The target is large ribosomal subunit protein bL21 from Gammaproteobacteria.

Target sequence: MYAVFQSGGKQHRVSVGQTVRLEKLDVEIGKTINFEKVMMVAKNNNVHIGQPFIKDIKIIAEVLTHGRSHKVMILKFRRRKHFRKQRGHRQCFTEVKIIGVHGLIGV

Starting minibinder sequence: SEEEKRRRYKELMEENMAIIAAEYGEKLKRMKREIEEKGRREGLSKEQVKRRLDRAIERLFDAFFMHLLRMRERIKRMLQ

Computed backbone of the complex, before any changes:
Amino acid sequence: MYAVFQSGGKQHRVSVGQTVRLEKLDVEIGKTINFEKVMMVAKNNNVHIGQPFIKDIKIIAEVLTHGRSHKVMILKFRRRKHFRKQRGHRQCFTEVKIIGVHGLIGV
Amino acid sequence: SEEEKRRRYKELMEENMAIIAAEYGEKLKRMKREIEEKGRREGLSKEQVKRRLDRAIERLFDAFFMHLLRMRERIKRMLQ
């Protein structure tokens, strides 16, 4: 099974058993969470594509941890000219494990 | 305003995601039909056809996701 869903304004392509880092969600570690903005799902040749979201379906995931991402930017390709672009903000994340899909007939 | 830009971004994303979803829905139907028809012509087993479908569905899934990412970047540039 694999799916595309939206969380935090970003789309994520995932498989069952996969861990993924999402924009922080206010859910306790060890709790399950439901994602309802599911855009596409495939299981055993049964494929459903939403318009843009599939109705009456949700992806079940378990919250593994919360953290803050740390990003290091290296600008070595321009040694004689030190150029810095505006850096993105450090973002809090929630890491989840995809458990499965629940909902409509055919998934 | 920044609030108006965020609202416009959400609207444009949802509209374009619906267009992309419809496009890929049609691609899926055509792809399945073509693979099944070719399998009949070549005398492939049900298992051989299933394997071809599985690979094609995975490629379609990846293409769908990449199309969404490109659309998001395009909309961001439009609203700068």

Every structure and binding outcome here comes from computation, not from experiment.

## Trial 1: Phe65→Arg

Binder Phe65, on helix 2, rests against target Val4, Gln11, His12 and Arg13. With arginine there, predicted affinity falls far below that of the start, which remains the working design. The variant cannot be placed reliably on the target. A positive charge beside target Arg13 is probably a poor substitute for an aromatic ring.

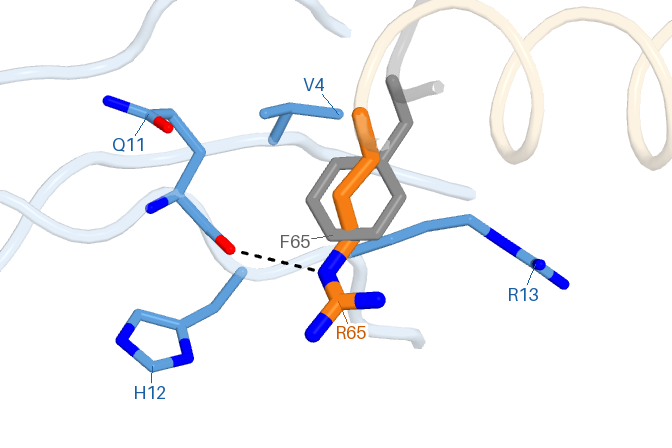
Phe65→Arg beside target Val4, Gln11, His12 and Arg13, with the old side chain gray, the new one orange and target residues blue. Throughout, dashed lines are the polar contacts of just the one model drawn; the description keeps to bonds found in a majority of the models.

## Trial 2: Glu58→Ile

Binder Glu58, on helix 2, grazes target Tyr2 and Arg13. Isoleucine is worth a look, because it hardly moves predicted binding. It sits more snugly against Tyr2, apparently to little benefit, and is not kept.

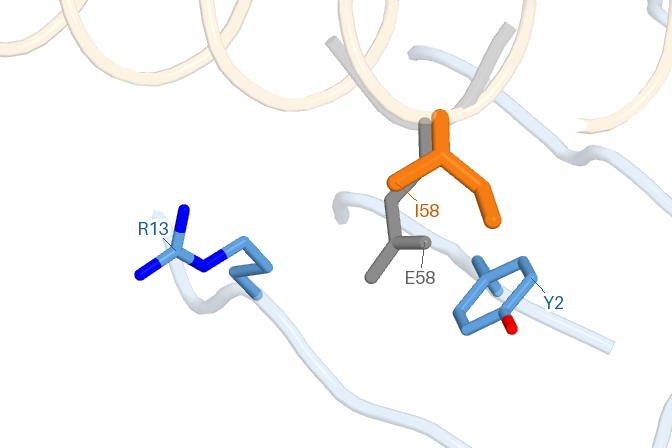
Glu58→Ile with target Tyr2 and Arg13.

## Trial 3: Leu28→Trp/Phe61→Val

Binder Leu28, on helix 1, touches target Val47, while Phe61, on helix 2, covers target Tyr2 through Val4 and Met40 through Ala42. The pair appears to improve predicted binding and enters the working design.

Trp28 reaches target Asn45 as well as Val47, and Val61 keeps only target Tyr2 and Met40. Binder Leu53 now meets Asn45, while binder Lys32 loses its hydrogen bond to that residue's backbone. Neither replacement can be credited alone.

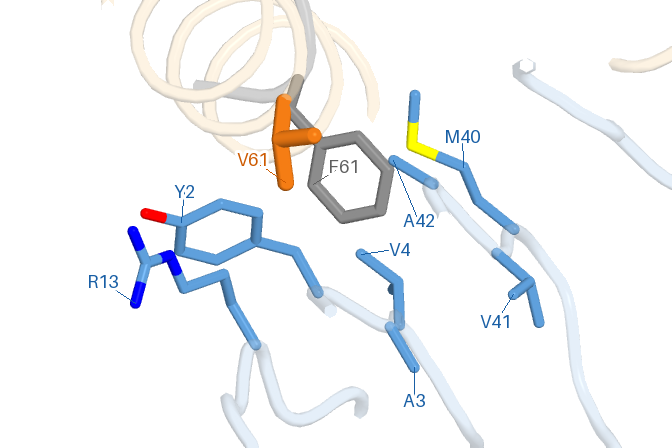
Phe61→Val with target Tyr2, Val4, Met40 and Ala42.

## Trial 4: Phe64→Met

Binder Phe64, on helix 2, contacts target Val4, Met40 and Ile49. Swapped into the working design, methionine boosts predicted binding and is kept. It retains only Met40, but binder Met17 gains target Gln6 and Gln11, and binder Ala18 gains target Pro52. The flexible side chain may let helix 1 settle closer.

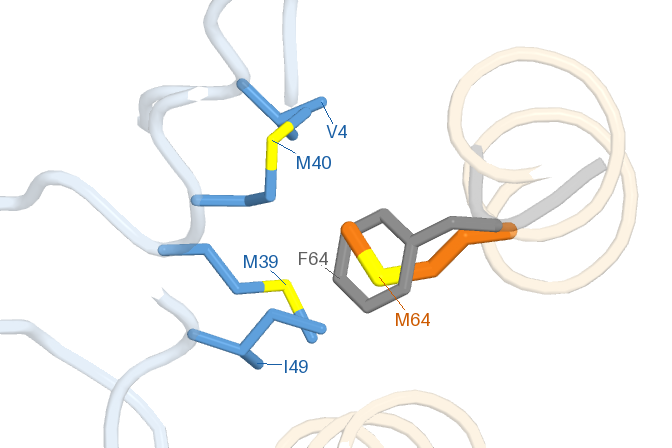
Phe64→Met with target Val4, Met39, Met40 and Ile49.

## Trial 5: Met13→Thr

Binder Met13, on helix 1, only brushes target Gln11. Predicted affinity with threonine shows no real departure from the working design, which stays unchanged. Thr13 is similarly peripheral, and a new hydrogen bond from binder Arg72 to target Gln11 brings no evident gain.

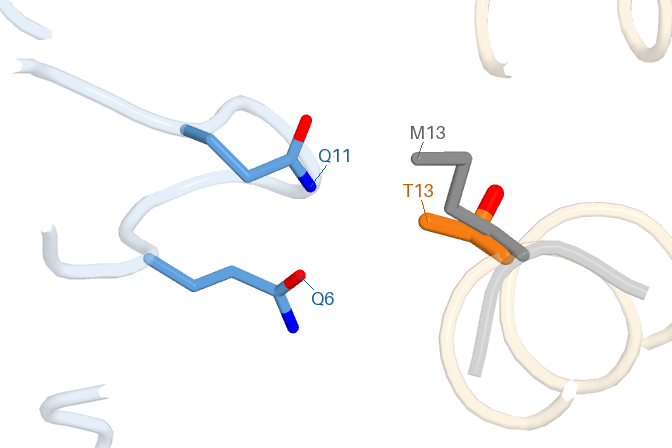
Met13→Thr with target Gln6 and Gln11.

## Trial 6: Met17→Phe/Glu58→Arg

Binder Met17, on helix 1, nestles among target Gln6, Gln11, Met39, Pro52 and Phe53, and binder Glu58 now leans on target Tyr2. The pair deserves a look, because it severely impairs predicted binding, and it is dropped. Arg58 still meets Tyr2, but Phe17 keeps only Met39 and Pro52. A rigid ring may fit poorly, though the charge reversal could also contribute.

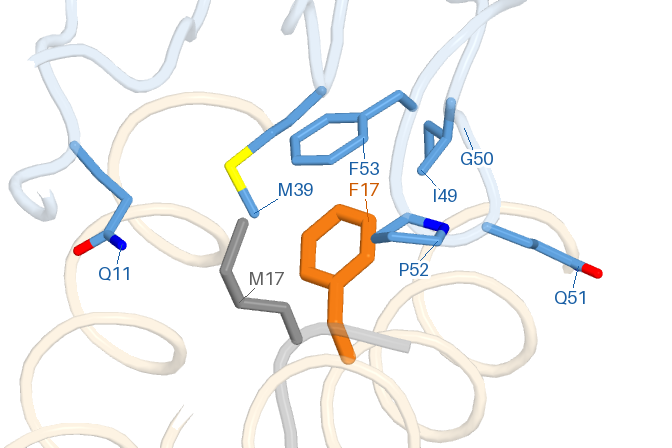
Met17→Phe with target Gln11, Met39, Pro52 and Phe53.

## Trial 7: Ile20→Gln

Binder Ile20, on helix 1, lies against target Met39. Glutamine appears to weaken modelled binding greatly, so isoleucine stays. Gln20 finds no lasting partner, and binder Met17 loses target Gln6 and Phe53. A polar group here likely unsettles the surrounding hydrophobic packing.

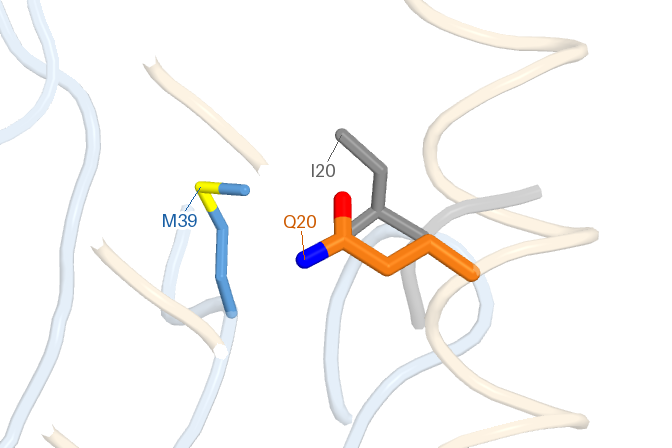
Ile20→Gln with target Met39.

## Trial 8: Ala21→Phe/Asp54→Leu

Binder Ala21, on helix 1, lightly touches target Met39, Ile49, Gly50 and Pro52, while Asp54, on helix 2, hydrogen-bonds to target Asn45. Put into the working design, the replacements sharply impair predicted binding and are discarded. No dependable bound arrangement emerges. Crowding by the new ring is plausible, but its effect cannot be separated from that of Leu54.

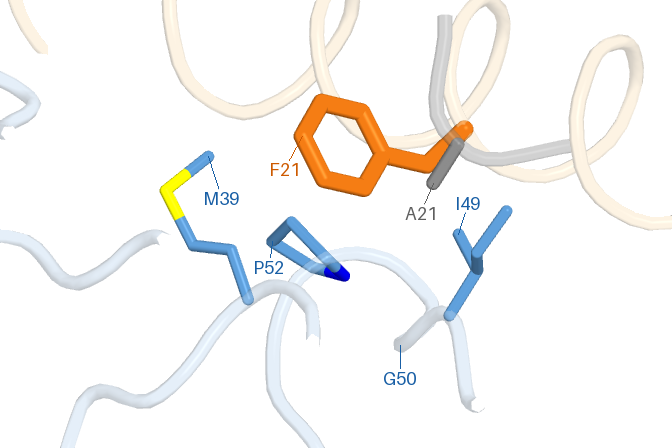
Ala21→Phe with target Met39, Ile49, Gly50 and Pro52.

## Trial 9: Lys50→Tyr/Leu53→Tyr/Asp54→His

All three original helix 2 residues contact target Asn45, a loop residue, with Lys50 and Asp54 making hydrogen bonds. Predicted affinity declines, and the working design stands. Both tyrosines touch Asn45, but His54 scarcely does, and both hydrogen bonds vanish. Together, the rings may be too bulky for this loop.

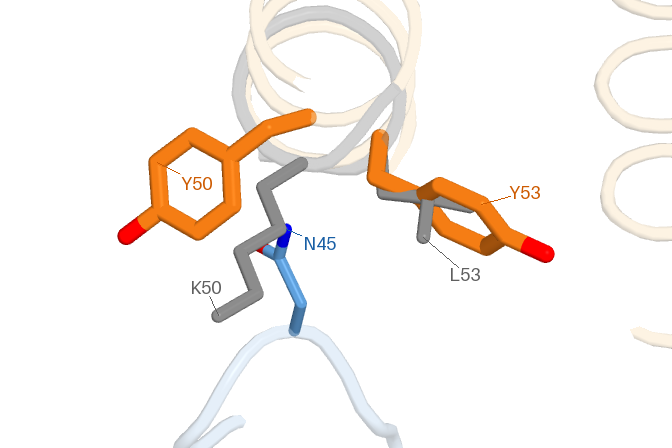
Lys50→Tyr/Leu53→Tyr with target Asn45.

## Trial 10: Leu53→Val/Asp54→Gly

Binder Leu53 sits against target Asn45, and binder Asp54 hydrogen-bonds to it. The pair is of interest because it leaves predicted binding about level, and it is not adopted. Val53 preserves the packing and Gly54 makes a backbone hydrogen bond to Asn45, suggesting that the aspartate side chain is dispensable.

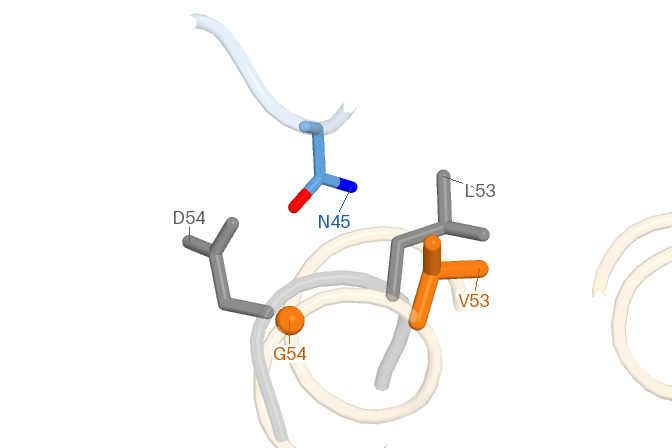
Leu53→Val/Asp54→Gly with target Asn45.

## Trial 11: Met17→Gln

Binder Met17 bridges the target's strand residues Gln6, Gln11 and Met39 and its loop residues Pro52 and Phe53. Glutamine appears to impair predicted binding badly, so methionine stays. Gln17 hydrogen-bonds to Gln6 and keeps Met39 but loses the rest. Since the two side chains are similar in length, hydrophobic character probably matters here.

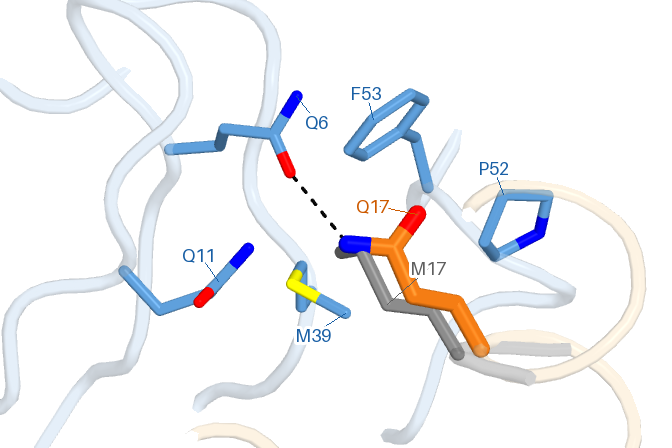
Met17→Gln with target Gln6, Gln11, Met39, Pro52 and Phe53.

## Trial 12: Lys50→Glu/Phe65→Trp

Binder Lys50 meets target Asn45 through packing and a backbone hydrogen bond, and binder Phe65 covers target Val4, Gln11, His12 and Arg13. Swapped into the working design, the pair barely alters predicted binding and is not kept. Both new residues preserve those contacts, which suggests that position 50 needs no positive charge and position 65 accepts another aromatic.

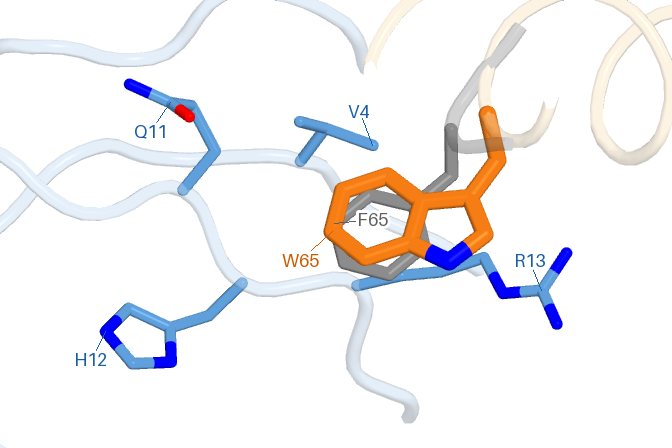
Phe65→Trp with target Val4, Gln11, His12 and Arg13.

## Trial 13: Glu14→Leu/Met64→Phe/Leu69→Gln

Binder Glu14, on helix 1, skims target Gln6 and Pro52. On helix 2, Met64 touches target Met40 and Leu69 has no consistent target partner. Predicted affinity improves, making this the working design.

Leu14 meets target Phe53, the restored Phe64 spans target Val4, Met39 and Met40, and Gln69 just reaches target Gln11. The added hydrophobic packing may outweigh losses elsewhere, including binder Ile20's contact with Met39. No single replacement is isolated, so this does not show that phenylalanine beats methionine at 64.

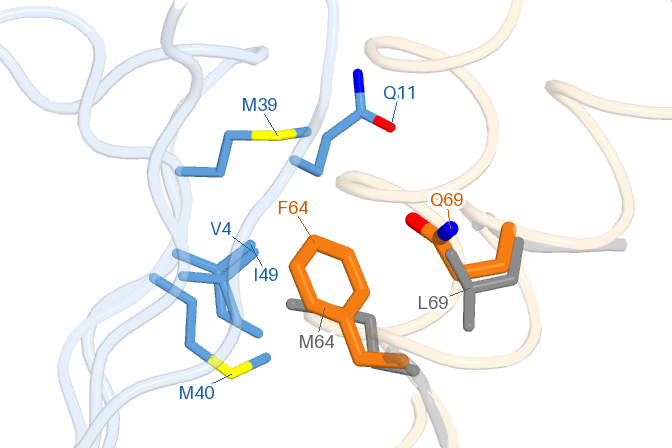
Met64→Phe/Leu69→Gln with target Val4, Gln11, Met39 and Met40.

## Trial 14: Asp62→Glu/Leu68→Trp

On helix 2, binder Asp62 forms a salt bridge with target Arg13, and binder Leu68 contacts target Gln11 and Met39. The pair merits attention because it greatly impairs predicted binding, and it is rejected. Both positions keep their partners, but binder Tyr9, Leu14 and Met17 each lose a target contact. The bulky tryptophan may displace helix 1, though Glu62 could share the blame.

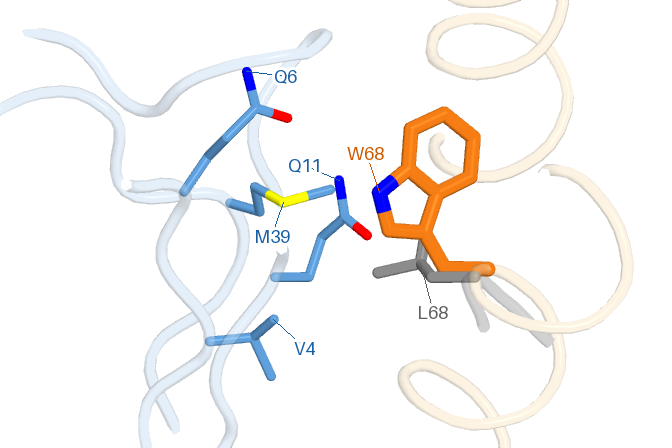
Leu68→Trp with target Val4, Gln6, Gln11 and Met39.

## Trial 15: Leu68→Asn

Binder Leu68, lying against target Gln11 and Met39, is now replaced alone. Asparagine appears to have essentially no effect on predicted binding, and leucine stays. Asn68 loses Gln11 but holds Met39, so a leucine-like shape may be enough even with a polar tip.

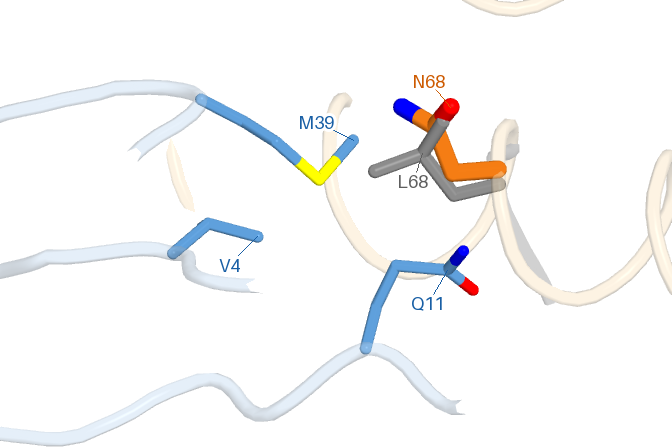
Leu68→Asn with target Val4, Gln11 and Met39.

## Trial 16: Leu14→Ala/Leu68→Ile

Binder Leu14 touches target Phe53, and binder Leu68 touches target Gln11 and Met39. Introduced into the working design, the pair cuts predicted binding steeply and is dropped. Ala14 has no stable contact, whereas Ile68 keeps both partners. Losing Phe53 is a likely cause, although isoleucine's different branching may also hurt.

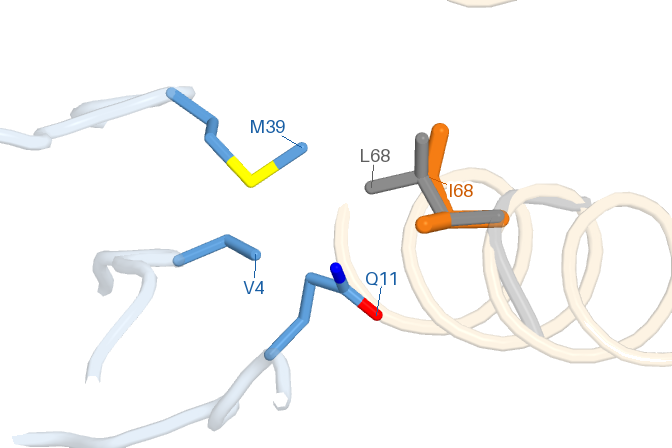
Leu68→Ile with target Val4, Gln11 and Met39.

## Trial 17: Ala18→Gly

Binder Ala18, on helix 1, now only grazes target Pro52. Predicted affinity with glycine stays about level, and alanine is retained. Gly18 makes the same faint contact, so the methyl group probably contributes little.

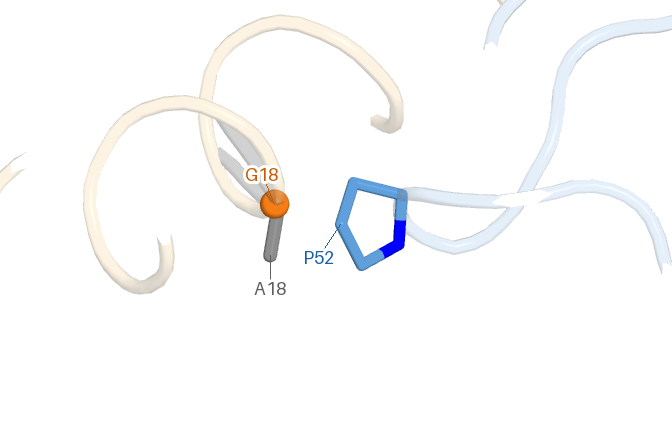
Ala18→Gly with target Pro52.

## Trial 18: Leu68→Ala

Binder Leu68 reaches target Gln11 and Met39. Alanine is worth a look, because it drastically weakens predicted binding, and it is not kept. Ala68 loses Met39 and hardly reaches Gln11, while binder Leu14 and Met17 lose target Phe53 and Gln6, respectively. Given that asparagine is tolerated, the likely problem is unfilled space.

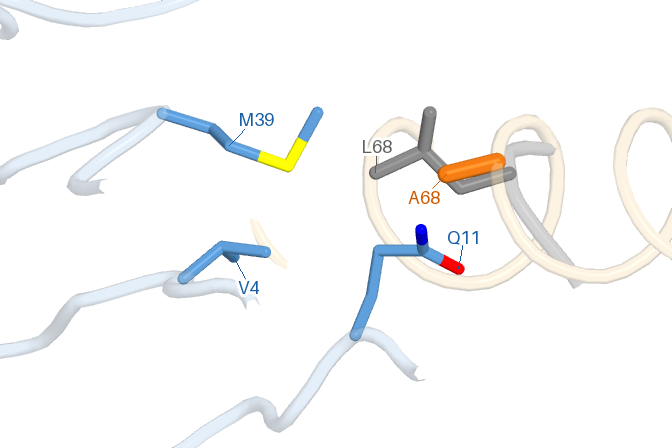
Leu68→Ala with target Val4, Gln11 and Met39.

## Trial 19: Tyr24→Trp/Asp54→Glu

Binder Tyr24, on helix 1, brushes target Ile49, and binder Asp54 hydrogen-bonds to target Asn45. The pair appears to leave predicted binding much the same and is not adopted. Trp24 stays marginal, Glu54 loses the hydrogen bond, and binder Lys50 parts from Asn45. Those hydrogen bonds therefore seem nonessential.

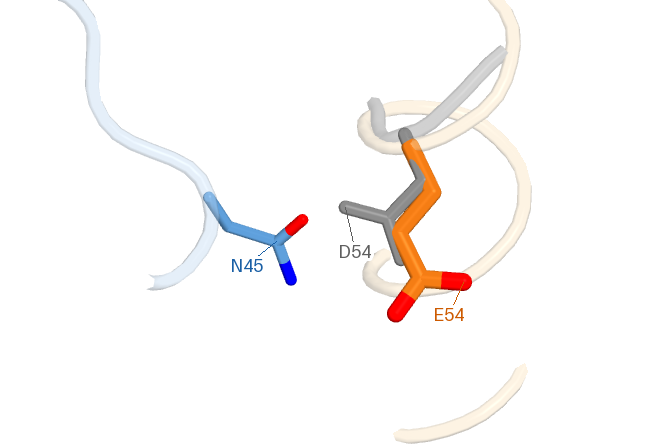
Asp54→Glu with target Asn45.

## The best design

The working design from trial 13 is the best overall, with far better predicted binding than the start and a confidently modelled interface. It carries Glu14→Leu/Leu28→Trp/Phe61→Val/Leu69→Gln, with position 64 back at phenylalanine.

Final sequence: SEEEKRRRYKELMLENMAIIAAEYGEKWKRMKREIEEKGRREGLSKEQVKRRLDRAIERLVDAFFMHLQRMRERIKRMLQ

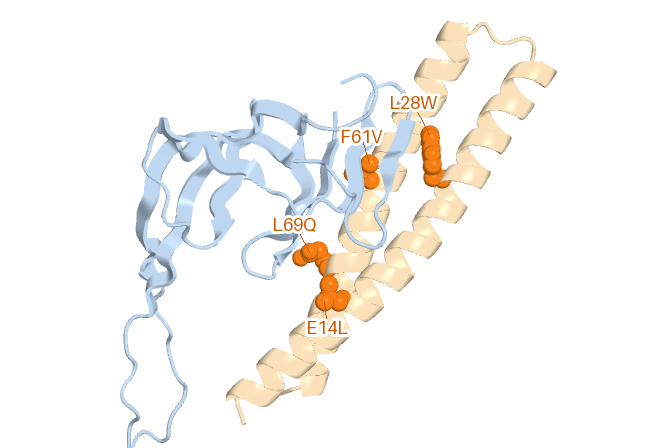
The whole final complex, with the target pale blue, the binder pale orange and side chains that differ from the start as orange spheres.

## What this target wants

The predictions favor mostly hydrophobic coverage of the target's strands around Val4, Met39 and Met40, extending to its Pro52–Phe53 loop. On binder helix 1, that means leucine at 14, a flexible nonpolar methionine at 17, isoleucine at 20 and probably a small residue at 21. Binder Trp28, near target Val47, is favored together with binder Val61.

On helix 2, they favor methionine or phenylalanine at 64, an aromatic at 65, and a leucine-sized side chain at 68 that reaches target Met39. The best design also keeps binder Ile57 against target Val47 and binder Asp62 paired with target Arg13, though neither is tested alone. Binder positions 13, 18, 24, 50, 53, 54 and 58 tolerate some replacements without predicted gain.

The predictions argue against glutamine at 17 or 20, arginine at 65 and alanine at 68. With less certainty, because these come in combinations, they also discourage alanine at 14, large rings at 17, 21 or 68, and a cluster of aromatics around target Asn45.